# Designing a nanobody against a bacterial HIRAN domain-containing protein

The target is a bacterial HIRAN domain-containing protein: MKTIYVTITGTDFCCGLDFFRRHDALILKKEPKNEWDREAIAVYREGLGKVGYVANSPKTVLGESYSAGRLYDKIGKKATARVEVITDKGVLCKVKGPFKD

The starting nanobody, numbered sequentially rather than by an antibody scheme, is: AVQLQASGGGFVQPGGSLRLSCAASGFTDDIILMGWFRQAPGKEREFVSAILLPINNKYYADSVKGRFTISRDNSKNTVYLQMNSLRAEDTATYYCAALRGSYVREDRQSLYDYWGQGTQVTVSS

Predicted structure:
């Protein structure tokens, strides 16, 4: 079974890192009309709306986690993820399959 | 219960190299971060390096960047600290530490759950 981790960035405009807990469920939505990044994948939490984006640059992608660009063609327009690790540089989430080849 | 065994310290001249090892045993499945701290006599313990195991994200204190490299074996039970271009100010007892759970601040020693007994590194002419 394939394990894909991603880094969530841009969380500062929501309650900061105290907002996130391990196992929190998140929704990933592609934003193909995003003016800044055609590979943008926005991150939502039920009841709060957008809480960040999947990291898509060398400065924001942590370790061997997938960038948004690397994830893009492996999921549909929406996918779910689960919070696994909370760090001061971003939130590491496990993306739920199934994944496209 | 997790036990950490640090080894690899010794005497070395300035400019030399040492490789520290930290072997973890016991119930290690929920360890997510392993790292190194050091303490010189009369000084506070300070962060050196850490690795976030699920994604191999590596952290270094500014004073050791470019000279020290953290790595691990494929089994996740052992982490290594390769120390190159050693200087007198690197002289310290080096402690391995591990964190379980999900909240990571790699340089905050109070967050680490398990500690080894330390290994001495002495850099002297």
């Amino acid at each position: 079974m394939k394990t894909i981790y991603v880094t969530i960035t841009g969380t500062d405009f929501c309650c900061g890192l105290d907002f996130f807990r391990r196992h929190d469920a998140l929704i990933l939505k592609k934003e193909p009309k995003n003016e800044w990044d055609r590979e943008a994948i926005a991150v939502y939490r039920e009841g709060l709306g957008k809480v960040g984006y999947v990291a898509n640059s060398p400065k924001t992608v942590l370790g061997e986690s997938y960038s948004a660009g690397r994830l893009y063609d492996k999921i549909g327009k929406k996918a779910t993820a689960r919070v696994e690790v909370i760090t001061d540089k971003g939130v590491l989430c496990k993306v739920k399959g199934p994944f496209k080849d | 219960a997790v036990q950490l065994q640090a080894s690899g310290g010794g005497f070395v001249q300035p400019g030399g190299s040492l490789r520290l090892s930290c072997a973890a045993s016991g119930f290690t499945d929920d360890i997510i971060l392993m790292g190194w701290f050091r303490q010189a006599p009369g000084k506070e313990r300070e962060f050196v390096s850490a690795i976030l195991l699920p994604i191999n994200n590596k952290y270094y204190a500014d004073s050791v960047k470019g000279r020290f490299t953290i790595s691990r074996d494929n089994s996740k039970n052992t982490v290594y600290l390769q120390m190159n271009s050693l200087r007198a100010e690197d002289t310290a007892t080096y402690y391995c530490a591990a964190l379980r759970g999900s909240y990571v601040r790699e340089d905050r020693q109070s967050l680490y759950d398990y500690w080894g007994q330390g290994t001495q590194v002495t850099v002297s002419s």

All structures here are predicted, and every verdict on binding is computed from them rather than measured.

## CDR3 and its neighbours along the target's strand

Which is predicted to bind more tightly, the Y59Q/Y103L variant or the starting design? The starting design, by far, so it remains the template, the best design so far on which each step builds. The binder's Tyr59 in CDR2 only grazes target Thr87, while its Tyr103 in CDR3 rests against target Ile86. With both rings replaced, the nanobody cannot be placed reliably on the target, and neither replacement can be blamed alone.

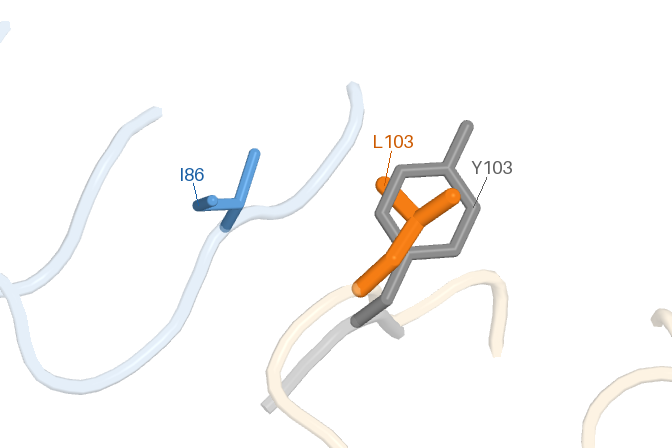
Y103L beside target Ile86, with the old side chain in gray, the new one in orange and the target in blue. Each close-up shows one of several predicted models, with close polar atoms joined by dashes; the text follows the consensus of the predictions, so the two can differ.

Is Y103R likely to gain or lose affinity? It is predicted to gain, and becomes the template. Arginine keeps the contact that tyrosine makes with target Ile86 and adds a hydrogen bond to the backbone of target Phe20. Its long stem can lie against a hydrophobic side chain while its tip donates hydrogen bonds, which apparently outweighs the nearby positive charge of target Arg21.

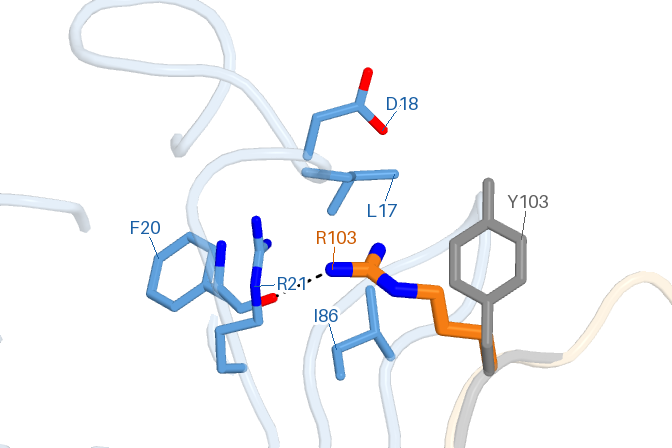
Y103R with target Leu17, Asp18, Phe20, Arg21 and Ile86.

Does L52F/R103F improve binding, or is it a liability? It is a severe predicted liability. In the template, binder Leu52 touches target Val85 and binder Arg103 bonds to the target backbone, but the variant has no dependable placement. Phenylalanine's ring cannot make that hydrogen bond, and may also be too bulky at position 52, though this step cannot separate the two effects.

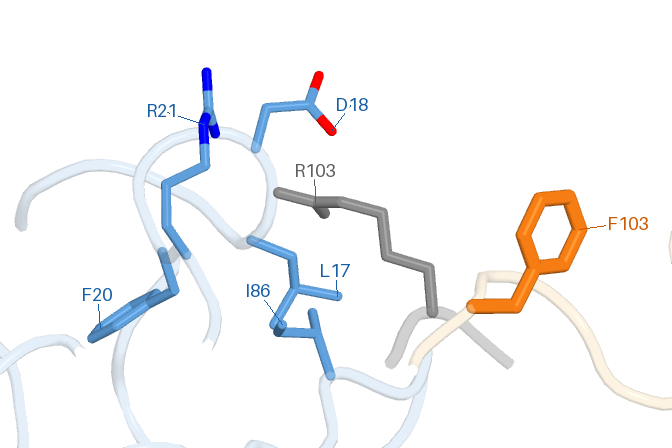
R103F, laid onto the earlier design's pose, near target Leu17, Phe20, Arg21 and Ile86.

Is S102A an upgrade? No, it is modelled as more of a sidegrade, and the template keeps serine. Either residue sits against target Arg22 and forms a backbone hydrogen bond with target Ile86. That bond uses only main-chain atoms, which probably explains why the serine hydroxyl is dispensable.

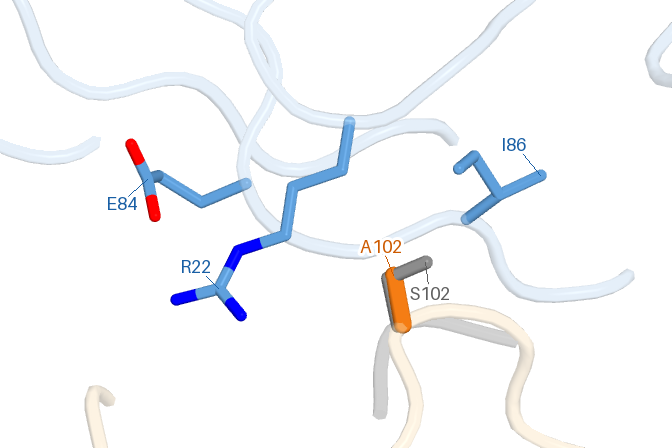
S102A with target Arg22, Glu84 and Ile86.

## CDR1, CDR2 and the charges near target Asp88

Between I32Q/I55L and the template, which should hold the target more tightly? The template, by a wide predicted margin. In CDR1, Ile32 leans on target Val85, whereas the polar glutamine only brushes that residue and target Arg22. In CDR2, Leu55 keeps isoleucine's backbone bond to target Glu64 and its contacts with target Tyr5, Ser65 and Leu92, but trades packing against target Leu62 for Glu64.

Nearby, binder Pro54 loses target Tyr5, and binder Asn57 loses its contact and hydrogen bond with target Gly63. The CDR2 loop seems to sit less snugly, though either replacement could be responsible.

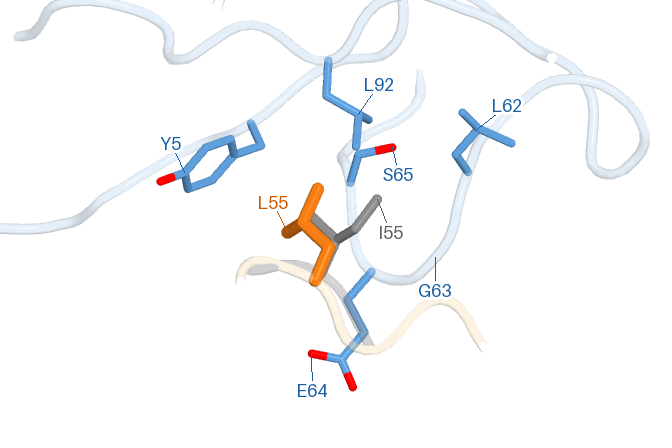
I55L among target Tyr5, Leu62, Gly63, Glu64, Ser65 and Leu92.

Would E106K raise or lower affinity? It is expected to lower it sharply. Binder Glu106 lies close to target Asp88, so reversing its charge looks like a way to turn repulsion into attraction. Yet the lysine variant yields no trustworthy complex. The contacts do not explain this, and glutamate stays.

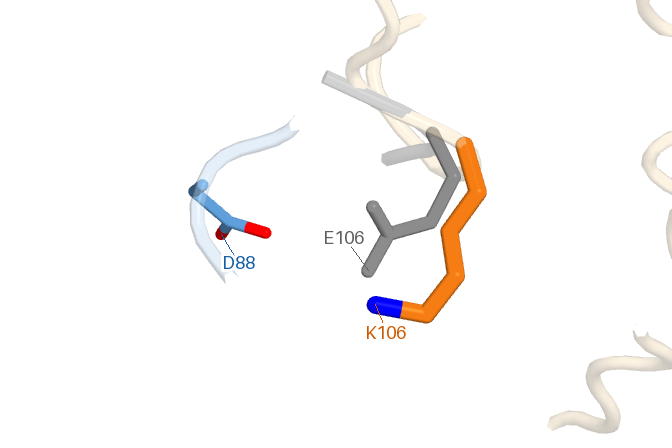
E106K beside target Asp88.

Does I55V/S102A help binding or hurt it? It helps in the prediction, and both replacements join Arg103 in the template. Ala102 keeps serine's contacts with target Arg22 and Ile86. Val55 gives up target Leu62 and settles against target Glu64, retaining the backbone bond there along with contacts to target Tyr5, Ser65 and Leu92.

Since S102A alone is neutral, the gain probably comes from I55V. Valine branches next to the backbone as isoleucine does but is one carbon smaller, which may let the loop fit more comfortably.

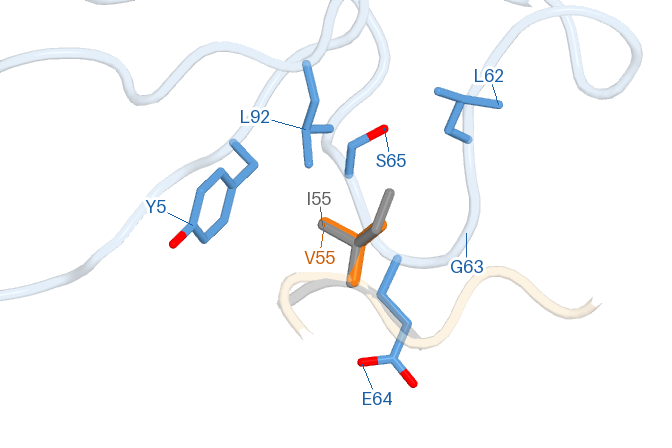
I55V among target Tyr5, Leu62, Gly63, Glu64, Ser65 and Leu92.

## The edges of the interface

Which binds more tightly, D30T/N57S or the template? Neither; their predictions look equivalent, so the template stands. Binder Asp30 only skims target Arg22, and threonine makes no lasting contact. Binder Ser57 still touches target Leu62 but lacks asparagine's contact and hydrogen bond with target Gly63. Meanwhile, target Lys89 gains a contact with binder Tyr59 and a salt bridge with binder Glu106, which may offset the loss.

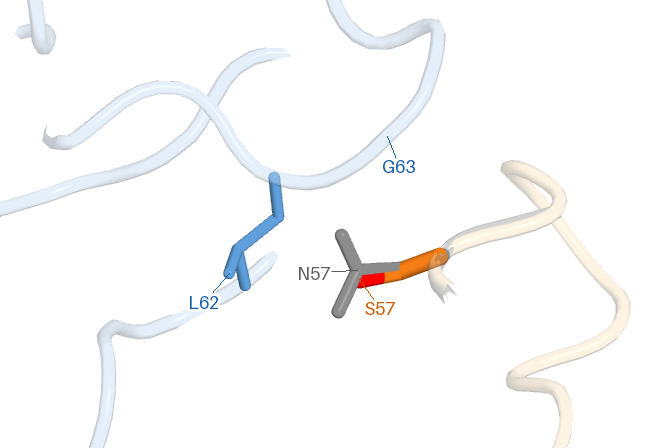
N57S with target Leu62 and Gly63.

Is R100I likely to gain affinity or lose it? Likely neither; predicted affinity holds, and the replacement is not kept. Neither arginine nor isoleucine at this CDR3 position touches the target consistently, so even a swap from charged to hydrophobic seems to have little to act on.

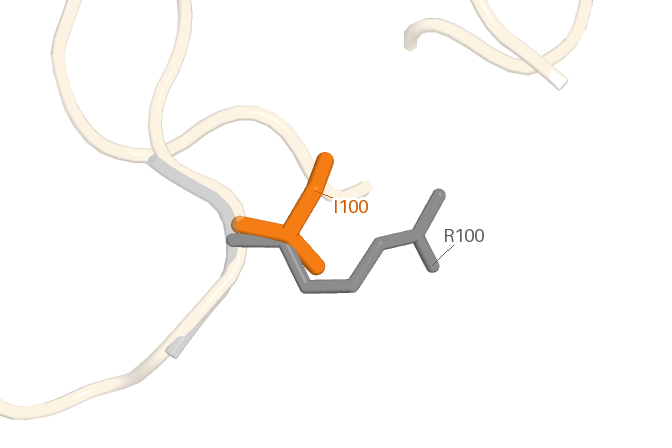
R100I, with no target residue close enough to be drawn.

Is R105Y a benefit or a liability? Neither; it is computed to be neutral. Binder Arg105 lies against target Asp88 and forms a salt bridge with it, while tyrosine keeps only the contact. Binder Pro54 also slips away from target Leu92. The salt bridge appears to add little, as is common when water competes for the charges.

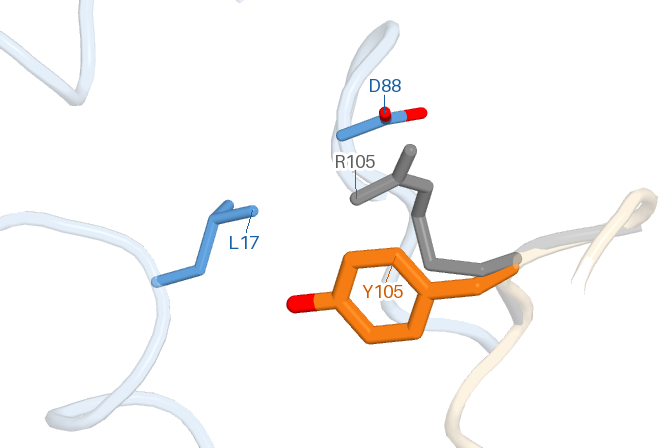
R105Y with target Leu17 and Asp88.

Is R105H an upgrade? No, it is a predicted sidegrade, and Arg105 stays. Histidine loses both the salt bridge and the packing against target Asp88, with no steady contact in their place. This strengthens the inference that position 105 carries little of the interface.

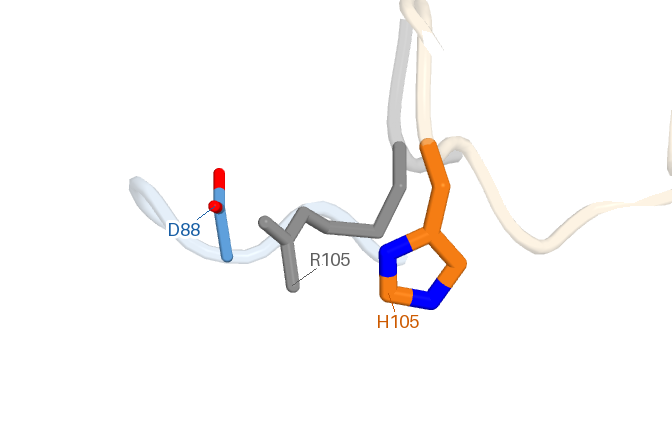
R105H beside target Asp88.

Which grips the target better, I32V or the template? They look alike in the model, and Ile32 is retained. Both side chains meet target Val85, so the smaller hydrophobic residue appears sufficient for this CDR1 contact.

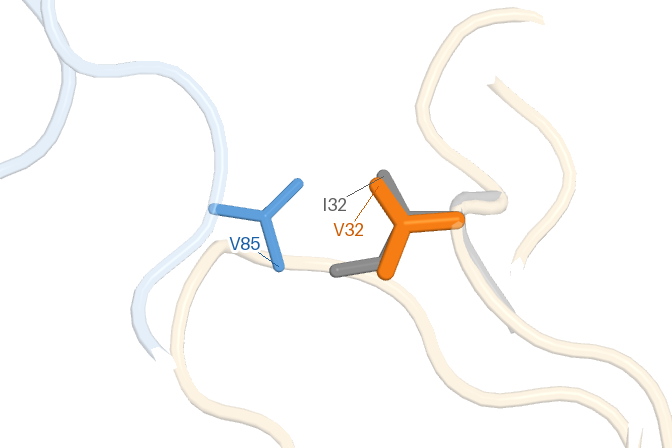
I32V beside target Val85.

## Around the backbone bonds to target Glu64 and Ile86

Should P54L/V104Y gain or lose affinity? It is predicted to lose some. Binder Leu54 touches target Tyr5 and Leu92 as proline does, and binder Leu52 gains contact with target Val85. Binder Tyr104 still covers target Val85 and Thr87, but valine's backbone hydrogen bond with target Ile86 is gone. The large ring may push the main chains apart, although losing proline's rigidity could matter too.

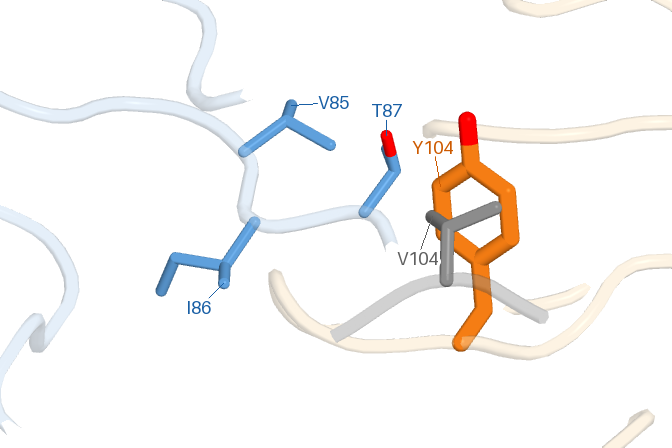
V104Y with target Val85, Ile86 and Thr87.

Does V55L improve binding or undermine it? It badly undermines predicted binding. Binder Val55 nestles among target Tyr5, Glu64, Ser65 and Leu92, while the leucine variant finds no convincing position on the target. Leucine is longer and branches farther from the backbone, so shape seems to matter here as well as hydrophobicity. It may also have contributed to the earlier I32Q/I55L result.

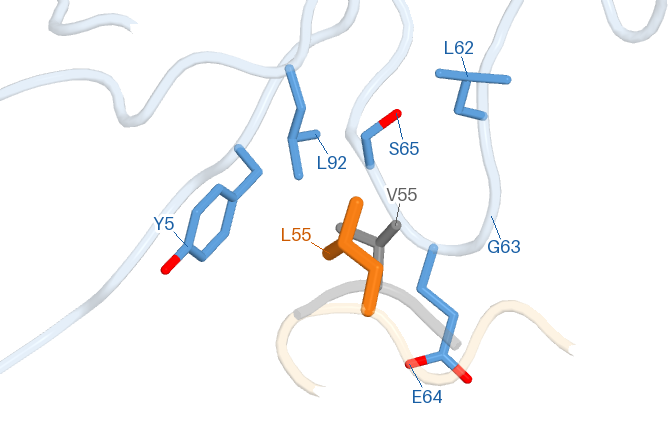
V55L among target Tyr5, Leu62, Gly63, Glu64, Ser65 and Leu92.

Is A102R an upgrade? No, it is a predicted downgrade. Arginine keeps alanine's backbone bond with target Ile86 and its contact with target Arg22, but now two positive charges sit together. Next door, binder Arg103 loses a hydrogen bond to the backbone of target Leu17 that it makes in the current template. Repulsion and a disturbed neighbour are plausible causes, consistent with the small, uncharged serine and alanine both being tolerated.

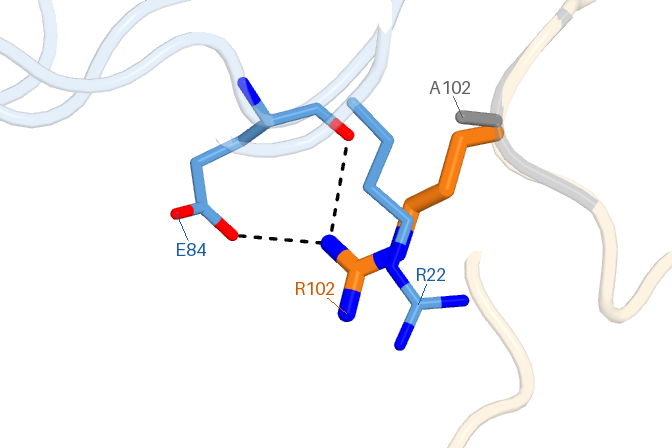
A102R with target Arg22 and Glu84.

Which is the tighter binder, L52N or the template? The template is predicted to be much tighter. Binder Leu52 makes only glancing contact with target Val85 and Leu92, yet with asparagine the complex cannot be modelled with confidence. Such light contacts do not account for so large a loss. Perhaps leucine supports the shape of CDR2, a role that could also be upset by the phenylalanine tried earlier.

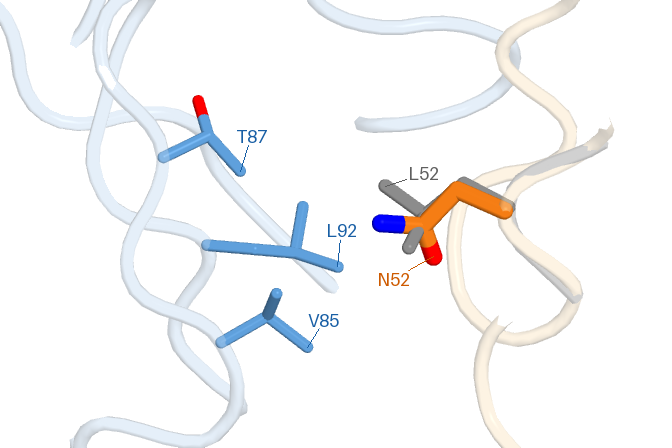
L52N, laid onto the earlier design's pose, near target Val85, Thr87 and Leu92.

Is affinity likely to rise or fall with V55I/R103W? It is expected to fall steeply. Binder Ile55 returns to touching target Leu62 in place of packing against Glu64. Binder Trp103 still meets target Ile86 but lacks arginine's hydrogen bonds to the backbones of target Leu17 and Phe20. Each replacement removes a residue associated with an earlier gain, so both probably contribute.

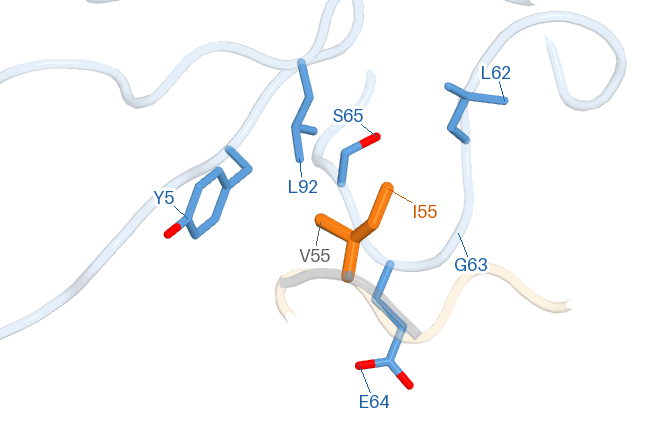
V55I among target Tyr5, Leu62, Gly63, Glu64, Ser65 and Leu92.

Does V55S improve binding, or is it a liability? It is a major liability in the prediction, leaving no reliable bound arrangement. Serine is small and polar, and probably cannot replace the hydrophobic surface that valine presents to target Tyr5 and Leu92. Taken with isoleucine and leucine, it suggests a narrow window of size and chemistry at this position.

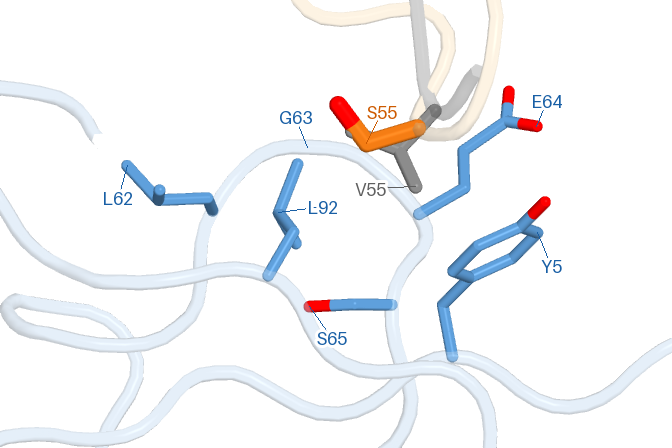
V55S among target Tyr5, Leu62, Gly63, Glu64, Ser65 and Leu92.

## The interface as a whole

The best design overall carries I55V/S102A/Y103R. Its interface is modelled with confidence, and it is predicted to bind far better than the starting nanobody.

Its sequence is: AVQLQASGGGFVQPGGSLRLSCAASGFTDDIILMGWFRQAPGKEREFVSAILLPVNNKYYADSVKGRFTISRDNSKNTVYLQMNSLRAEDTATYYCAALRGARVREDRQSLYDYWGQGTQVTVSS

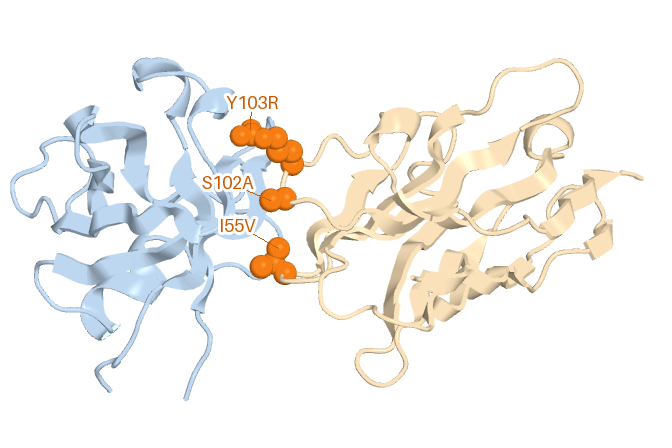
The final complex, with the target in pale blue, the binder in pale orange and the side chains that differ from the start as orange spheres.

The predictions favor a binder anchored by main-chain hydrogen bonds in two regions. In CDR2, position 55 bonds to target Glu64 and does best with a compact, branched hydrophobic side chain facing target Tyr5 and Leu92. Valine appears better than isoleucine, while leucine and serine fare very poorly.

In CDR3, positions 102 and 104 pair with the backbone of target Ile86. The models prefer a small, uncharged residue at 102, beside target Arg22, and valine is the safer choice at 104, although tyrosine is tested there only alongside another replacement. Between them, arginine at 103 both lies against target Ile86 and reaches the backbones of target Leu17 and Phe20. Every variant that puts leucine, phenylalanine or tryptophan there does much worse, though each carries a second change.

Binder positions 30, 57, 100 and 105 tolerate the replacements tried, and 32 accepts valine as readily as isoleucine. The predictions argue against arginine at 102, asparagine in place of Leu52 and lysine in place of Glu106. Those last two show that a residue with faint or seemingly unfavorable contacts can still be worth keeping.